Q: What surface of the target does this minibinder cover?

A: It covers a largely helical patch of a carrier domain-containing protein from Pseudomonadota, where exposed hydrophobic side chains lie among acidic ones.

Q: Here is the target sequence: MTDAELSDLVARSLYAVAPDVEGEPIDPNKSFRAQFEIDSMDFLNFVIGLHKATGVEILEQDYPDLQTLSGAVAFLRQRLP

And here is the starting binder: SLERRLRPGETPEERIRSNAENLERYSNRLISAVEENPGDLEGILAILRVFLELSRDFIEFIEDVRRAQ

The two are predicted to dock like this:
Amino acid sequence: MTDAELSDLVARSLYAVAPDVEGEPIDPNKSFRAQFEIDSMDFLNFVIGLHKATGVEILEQDYPDLQTLSGAVAFLRQRLP
Amino acid sequence: SLERRLRPGETPEERIRSNAENLERYSNRLISAVEENPGDLEGILAILRVFLELSRDFIEFIEDVRRAQ
Repeated sequence: MTDAELSDLVARSLYAVAPDVEGEPIDPNKSFRAQFEIDSMDFLNFVIGLHKATGVEILEQDYPDLQTLSGAVAFLRQRLP
Repeated sequence: SLERRLRPGETPEERIRSNAENLERYSNRLISAVEENPGDLEGILAILRVFLELSRDFIEFIEDVRRAQ
């Protein structure tokens, strides 16, 4: 998948857990929690959604990489064919 | 702040239940990590940090519900 396709997938996964974020600009280099009203349960559901959408296994030690849009895209690109 | 994290159609009671279920999940995850990889202290700490974050935010959510009553 291209970076643009991965960015769209990650954004859609975020919107699924926080629909009020859809339509807002996302700074790809700031954490979701710094930009939006996202708590740790929302973040966990976001990670579960990424796993369901991609089949990529995500460990708790990976969670710091997934706090930003750019981090999530890079993480997934390294783990998808 | 109560409105901040309810999904469309979600009640505070449903979100409280989901938070409790996540704590149970991570408690079981921690037990499994300790049993399967006891020397992986970094992995165990990562799981424990998730549990801590969930608990802190859960408390904050309950406080928000209480304030809205």

How are mutations judged?

A: Each step mutates the binder and is compared with the baseline, the best design so far. Every structure, gain, loss and neutral result is computed rather than measured.

Q: What happens with Arg7→Ala, Arg15→Pro, Asn22→Glu and Tyr26→Phe?

A: Both arginines form salt bridges with target Asp42, and Arg15 also with Asp39. Asn22 and Tyr26 touch target Leu44, and Tyr26 hydrogen-bonds to Tyr63. Predicted affinity decreases sharply, and no reliable binding arrangement emerges. Removing positive charge beside an acidic surface and putting proline in a helix may both contribute.

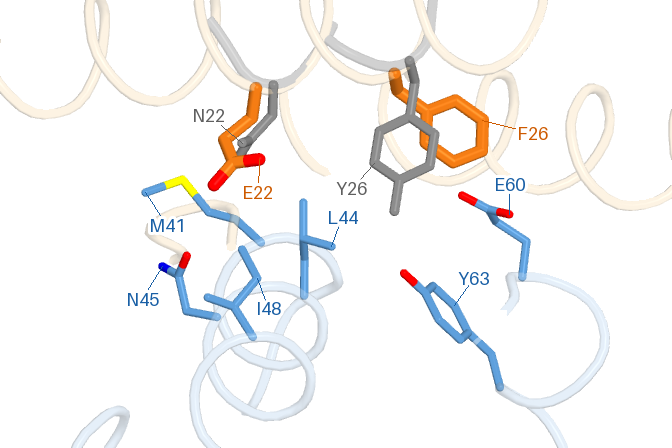
Tyr26→Phe and Asn22→Glu are overlaid on the earlier pose near target Leu44 and Tyr63, with old side chains gray, new ones orange and target residues blue. Dashes in these pictures mark polar contacts in a single prediction; some don't hold up in repeat predictions, and the text doesn't count them.

Q: What about Arg4→Asn with Leu54→His?

A: Arg4, in a loop, pairs with target Glu37, while Leu54, in the second helix, rests on target Ser40. Predicted affinity is essentially unchanged, so the baseline stays. His54 hydrogen-bonds to Ser40 and reaches target Met41 and Leu44, perhaps offsetting the lost salt bridge.

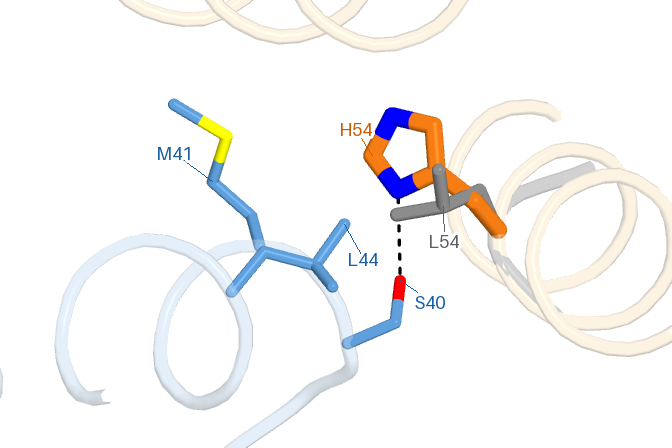
Leu54→His is shown beside target Ser40, Met41 and Leu44.

Q: And Val50→Ser with Leu54→Ala?

A: Val50 lies against target Glu60 and Tyr63, one helical turn from Leu54 on Ser40. Predicted affinity increases, making this the baseline. Both smaller side chains only graze the target, while binder Arg25 gains contact with target Leu44 and Ile48. The helices may settle differently, but the contacts offer no clear explanation.

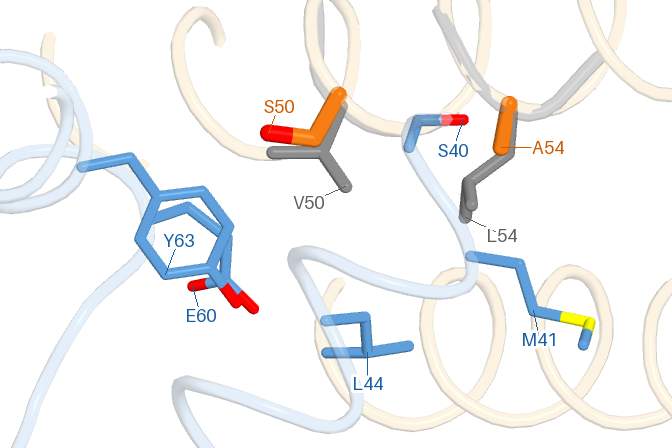
Val50→Ser and Leu54→Ala appear with target Ser40, Glu60 and Tyr63.

Q: How do Asn22→Ile, Arg25→Val, Arg29→Lys and Gly43→Ile fare?

A: Along the first helix, Asn22 touches target Met41 and Leu44, Arg25 touches Leu44 and Ile48, and Arg29 pairs with Glu60. Gly43 skims target Gln61. This step decreases predicted affinity. Ile22 makes broad contact and Lys29 keeps the salt bridge, but the binder shifts and its Arg15 loses target Asp39 and Met41, which may outweigh the new packing.

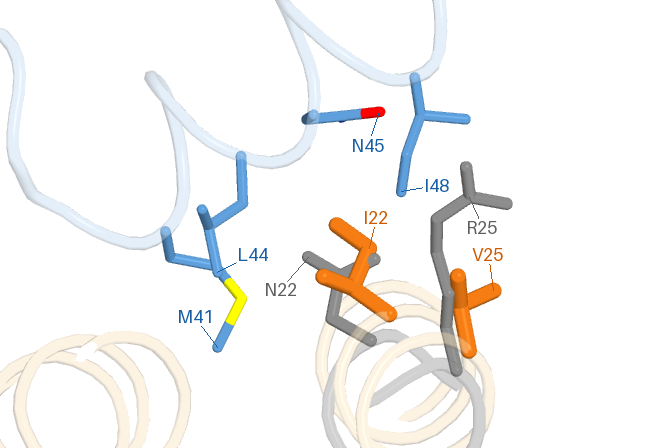
Asn22→Ile and Arg25→Val are shown near target Leu44 and Ile48, with the old binder overlaid on the new pose.

Q: What follows from Tyr26→Ile and Ala54→Leu?

A: Tyr26 rests against target Leu44, Glu60 and Tyr63, whereas Ala54 hardly reaches Ser40. Predicted affinity increases, and both mutations enter the baseline. Ile26 touches only Leu44. The restored Leu54 covers target Ser40, Met41 and Leu44 and makes a backbone hydrogen bond to Ser40. Aliphatic side chains plausibly suit this hydrophobic patch, though neither mutation can take sole credit.

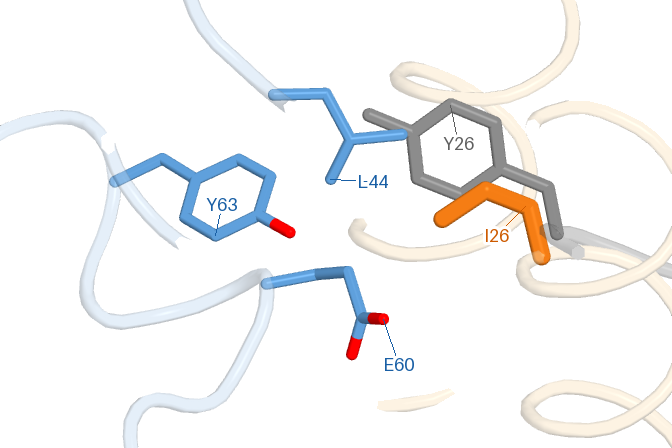
Tyr26→Ile is drawn with target Leu44, Glu60 and Tyr63.

Q: What do Asn19→Gln and Arg25→Tyr do?

A: Asn19 touches target Met41, and Arg25 touches Ile48. Predicted affinity holds about level, leaving the baseline in place. Gln19 keeps Met41 and Tyr25 adds target Leu44, but binder Asn22 and Leu23 lose Met41, so the changes may cancel.

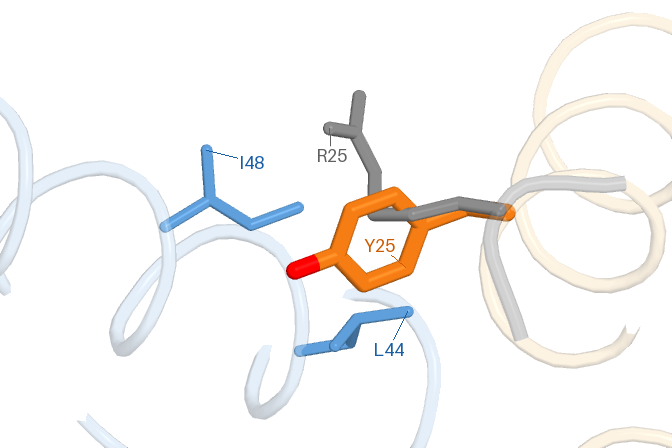
Arg25→Tyr appears beside target Leu44 and Ile48.

Q: And Arg7→Val with Asn19→Val?

A: Arg7 now only brushes target Ala16, Val17 and Asn45, while Asn19 sits on Met41. There is a large decrease in predicted affinity. The valines keep similar contacts, but binder Asn22 and Leu23 lose Met41, and binder Ile26 loses target Leu44. The cost may lie in this looser neighboring packing.

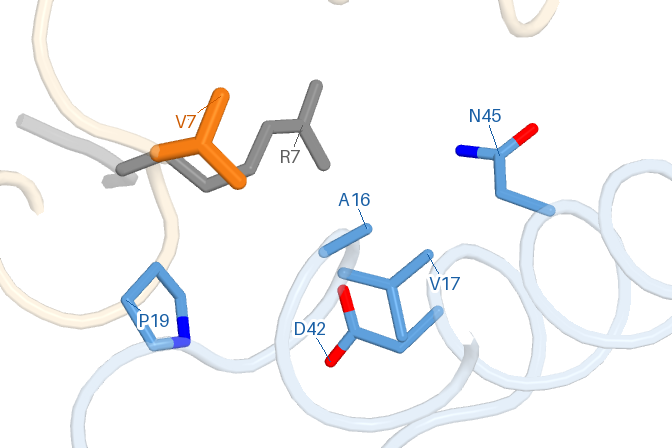
Arg7→Val is shown near target Ala16, Val17 and Asn45.

Q: Suppose the mutations are Arg25→Glu and Leu54→Tyr?

A: Arg25 meets target Ile48, and Leu54 spans Ser40, Met41 and Leu44. Predicted affinity decreases steeply. Glu25 has no stable partner, and Tyr54 keeps the packing without the backbone hydrogen bond. Added negative charge near an acidic target, or the bulkier ring, could be responsible.

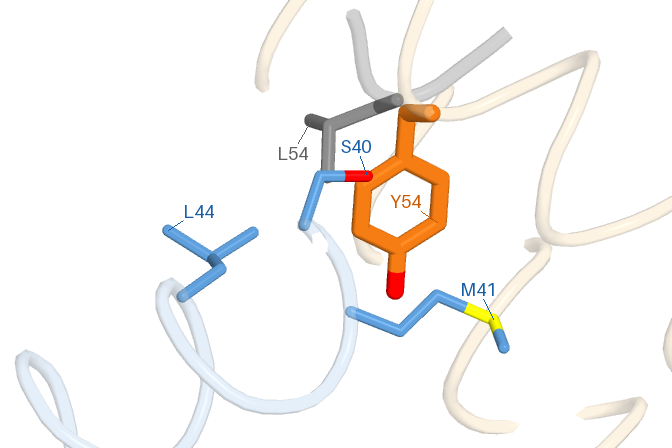
Leu54→Tyr is drawn against target Ser40, Met41 and Leu44.

Q: What about Arg29→Lys, Ile47→Lys, Leu54→Val and Phe58→Val?

A: Arg29 and Ile47 contact target Glu60, while Leu54 and Phe58 share target Met41. Predicted affinity decreases greatly, and the binder cannot be placed with confidence. Valine is shorter and less favorable in helices, so it may cover Met41 poorly, but the lysines could matter too.

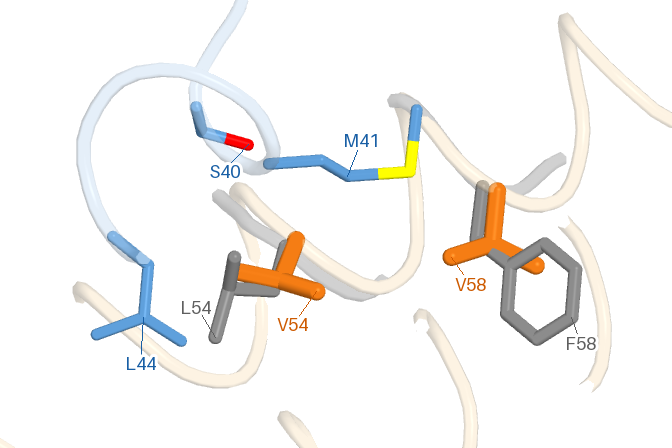
Leu54→Val and Phe58→Val appear with target Ser40, Met41 and Leu44.

Q: How does Arg15→Phe with Glu53→Asp turn out?

A: Arg15 pairs with target Asp42. Glu53 pairs with target Arg33 and makes a backbone hydrogen bond to Ser40. The result is a large decrease in predicted affinity. Phe15 reaches target Met41 and Asp53 keeps the hydrogen bond, but both salt bridges vanish, suggesting that the added packing cannot replace them.

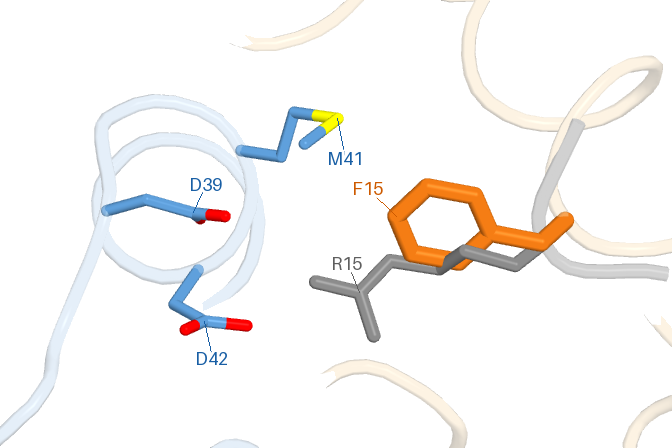
Arg15→Phe is shown with target Asp39, Met41 and Asp42.

Q: And Asn19→Asp with Asp57→His?

A: Asn19 touches target Met41. Asp57, although close to the like-charged target Asp39, pairs with Arg33 and hydrogen-bonds to both the backbone and side chain of Ser40. Predicted affinity decreases markedly. Asp19 still touches Met41, while His57 bonds to Asp39 instead. Losing the Arg33 and Ser40 network is a likely cost, possibly alongside the new charge at binder position 19.

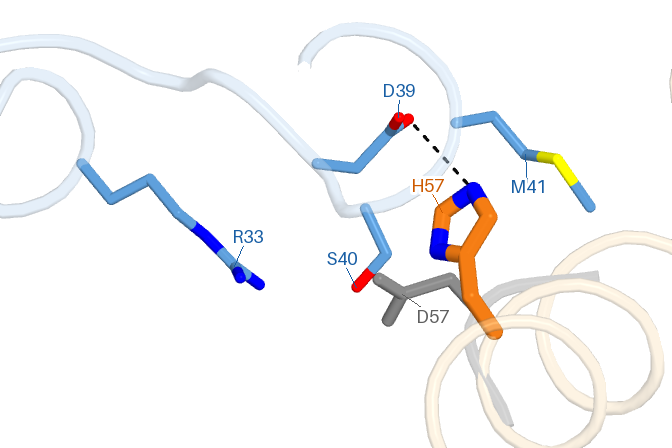
Asp57→His appears among target Arg33, Asp39 and Ser40.

Q: What comes of Asn22→Ser and Ile47→Arg?

A: Asn22 lies against target Met41 and Leu44 and hydrogen-bonds to Asn45, while Ile47 touches Glu60. Predicted affinity decreases sharply, with no dependable model of the complex. Serine may be too short for those contacts, and arginine may fit poorly despite the nearby acid.

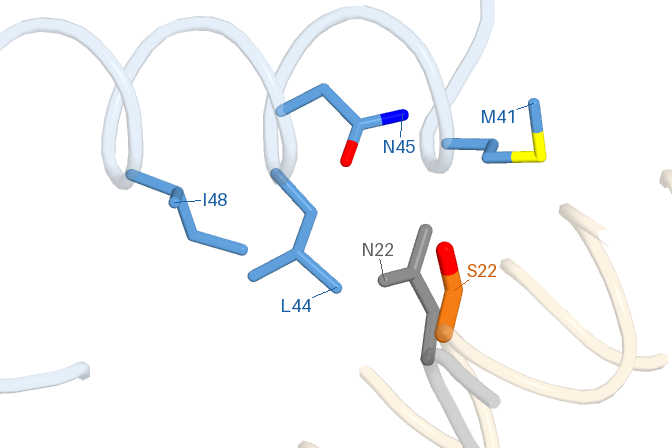
Asn22→Ser is drawn near target Met41, Leu44 and Asn45.

Q: What if Asn22→Phe comes with Arg29→Tyr?

A: Asn22 has those same partners, and Arg29 forms a salt bridge with target Glu60. Again predicted affinity decreases greatly, and the binder's placement is uncertain. The rings may crowd the interface while removing a hydrogen bond and a charge pair.

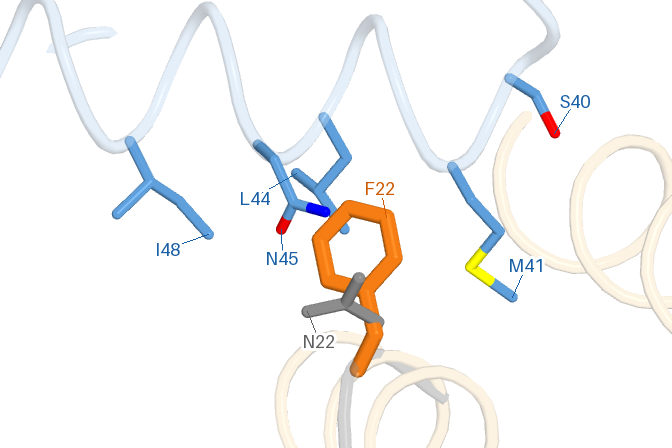
Asn22→Phe is overlaid on the earlier pose beside target Met41, Leu44 and Asn45.

Q: How about Ile31→Arg, Leu45→Ala, Ser50→Val and Leu52→Gly?

A: Ser50 grazes target Glu60 and Tyr63, and the other three have no lasting target contact. Predicted affinity increases, so all four join the baseline. The restored Val50 sits against Glu60 and Tyr63, while the others still lack target partners. Valine's packing is a plausible cause, but it is not isolated, and serine here was part of an earlier gain.

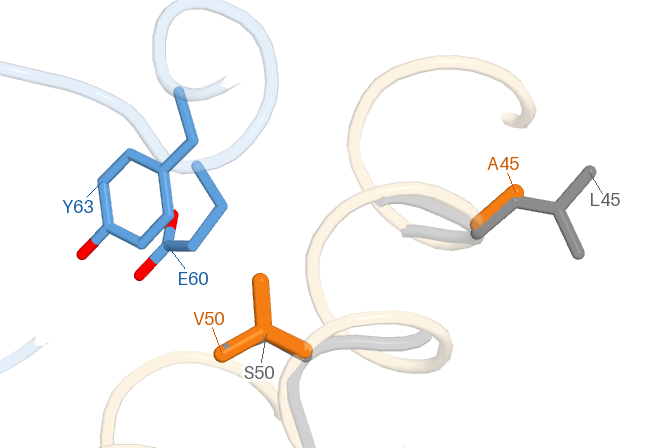
Ser50→Val and Leu45→Ala are shown with target Glu60 and Tyr63.

Q: What happens with Arg4→Asn, Arg7→Lys, Arg15→Tyr and Glu53→Asp?

A: Arg4 and Arg15 pair with target Glu37 and Asp42, respectively. Arg7 skims the area around target Val17, and Glu53 makes a backbone hydrogen bond to Ser40. Predicted affinity decreases. Lys7 and Asp53 behave much as before, Asn4 hydrogen-bonds to Glu37, and Tyr15 bonds to target Asp39 and touches Met41. Neutral hydrogen bonds may be weak substitutes for salt bridges here.

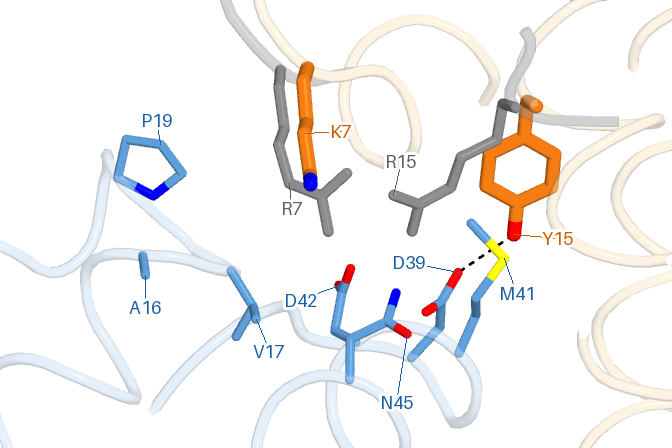
Arg7→Lys and Arg15→Tyr appear near target Val17, Asp39, Met41 and Asp42.

Q: And Arg25→Ala with Asp57→Ile?

A: Arg25 rests on target Ile48, and Asp57 links target Arg33 and Ser40. A steep decrease in predicted affinity follows, without a trustworthy bound structure. Isoleucine's side chain cannot make aspartate's polar bonds, which probably matters, though shortening Arg25 may contribute.

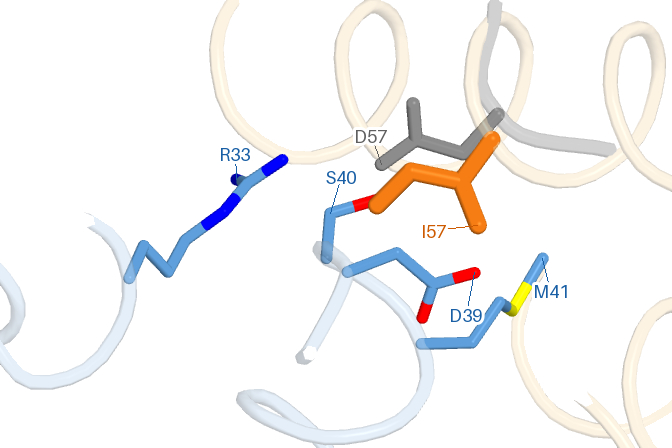
Asp57→Ile is overlaid on the earlier pose near target Arg33, Asp39 and Ser40.

Q: What do Arg15→Pro and Ser18→Pro do?

A: Both sit in the first helix, where Arg15 pairs with target Asp42 and Ser18 scarcely reaches Asn45. Predicted affinity decreases heavily, and no convincing complex emerges. Proline lacks the backbone hydrogen that helical bonding needs, so two could distort the helix, besides removing the salt bridge.

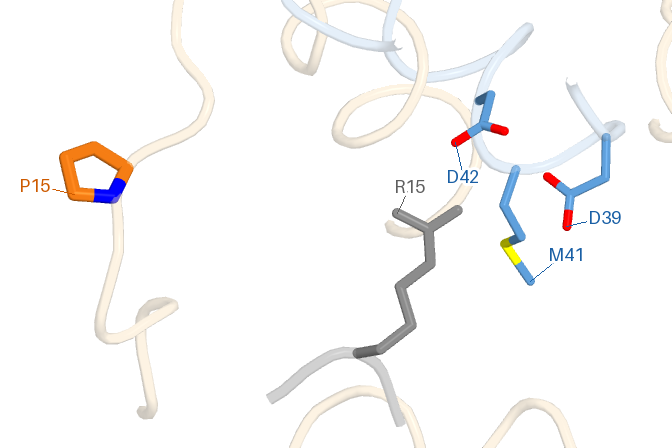
Arg15→Pro is overlaid on the earlier pose beside target Asp39, Met41 and Asp42.

Q: How do Arg7→Tyr and Asn19→Phe fare?

A: Arg7 lightly brushes the surface around target Val17, and Asn19 touches Met41. The pair decreases predicted affinity. Tyr7 rests on Val17 and hydrogen-bonds to target Asp42, and Phe19 keeps Met41. However, binder Asn22 and Phe58 lose Met41, and Asn22 loses its bond to target Asn45, suggesting that the added bulk displaces useful neighbors.

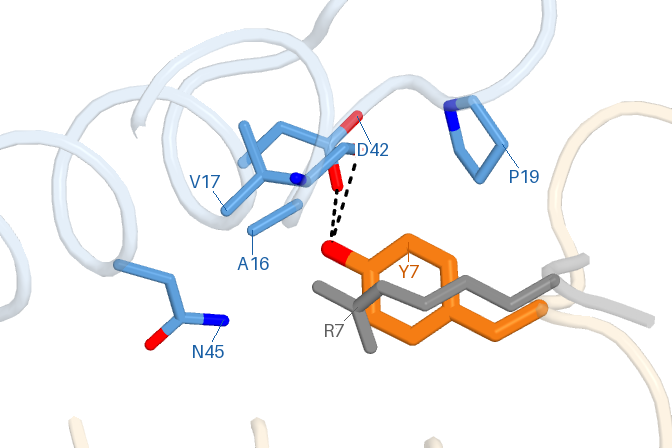
Arg7→Tyr is drawn with target Val17, Asp42 and Asn45.

Q: Which design is best overall?

A: It is the baseline that carries Tyr26→Ile, Ile31→Arg, Leu45→Ala and Leu52→Gly, with binder Val50 and Leu54 back as they began. Its predicted affinity is far above the start's, and its interface is modelled with confidence.

Its sequence is: SLERRLRPGETPEERIRSNAENLERISNRLRSAVEENPGDLEGIAAILRVFGELSRDFIEFIEDVRRAQ

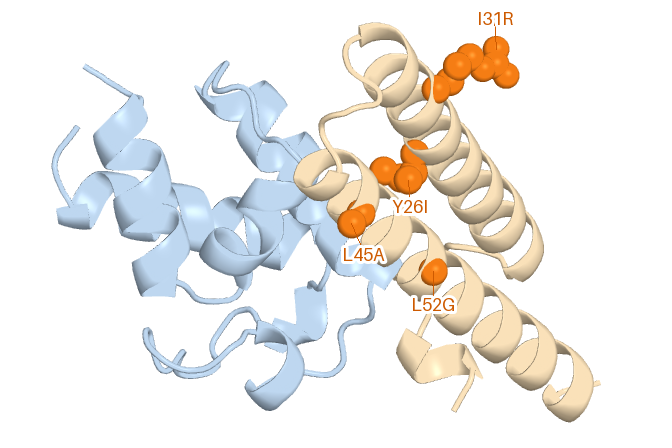
The whole final complex shows the target in pale blue and the binder in pale orange, with side chains that differ from the start as orange spheres.

Q: What does this target want from a binder?

A: The predictions favor a hydrophobic center flanked by matched charges. Binder Ile26, Leu54 and Phe58 cover target Met41 and Leu44, while binder Ala46, Ile47 and Val50 lie around target Glu60. Amides suit binder positions 19 and 22, both touching Met41, with Asn22 also bonding to target Asn45. Binder arginines at 4, 15 and 29 pair with target Glu37, Asp42 and Glu60, and binder Arg25 rests on target Ile48. Binder position 57 favors aspartate, which engages target Arg33 and Ser40.

Because the mutations come in groups, these preferences are inferences. The predictions argue against prolines in the first helix, new acids at binder positions 19 and 25, replacing binder Arg15, Asn22 or Asp57, and adding bulk that wins one contact at the expense of its neighbors.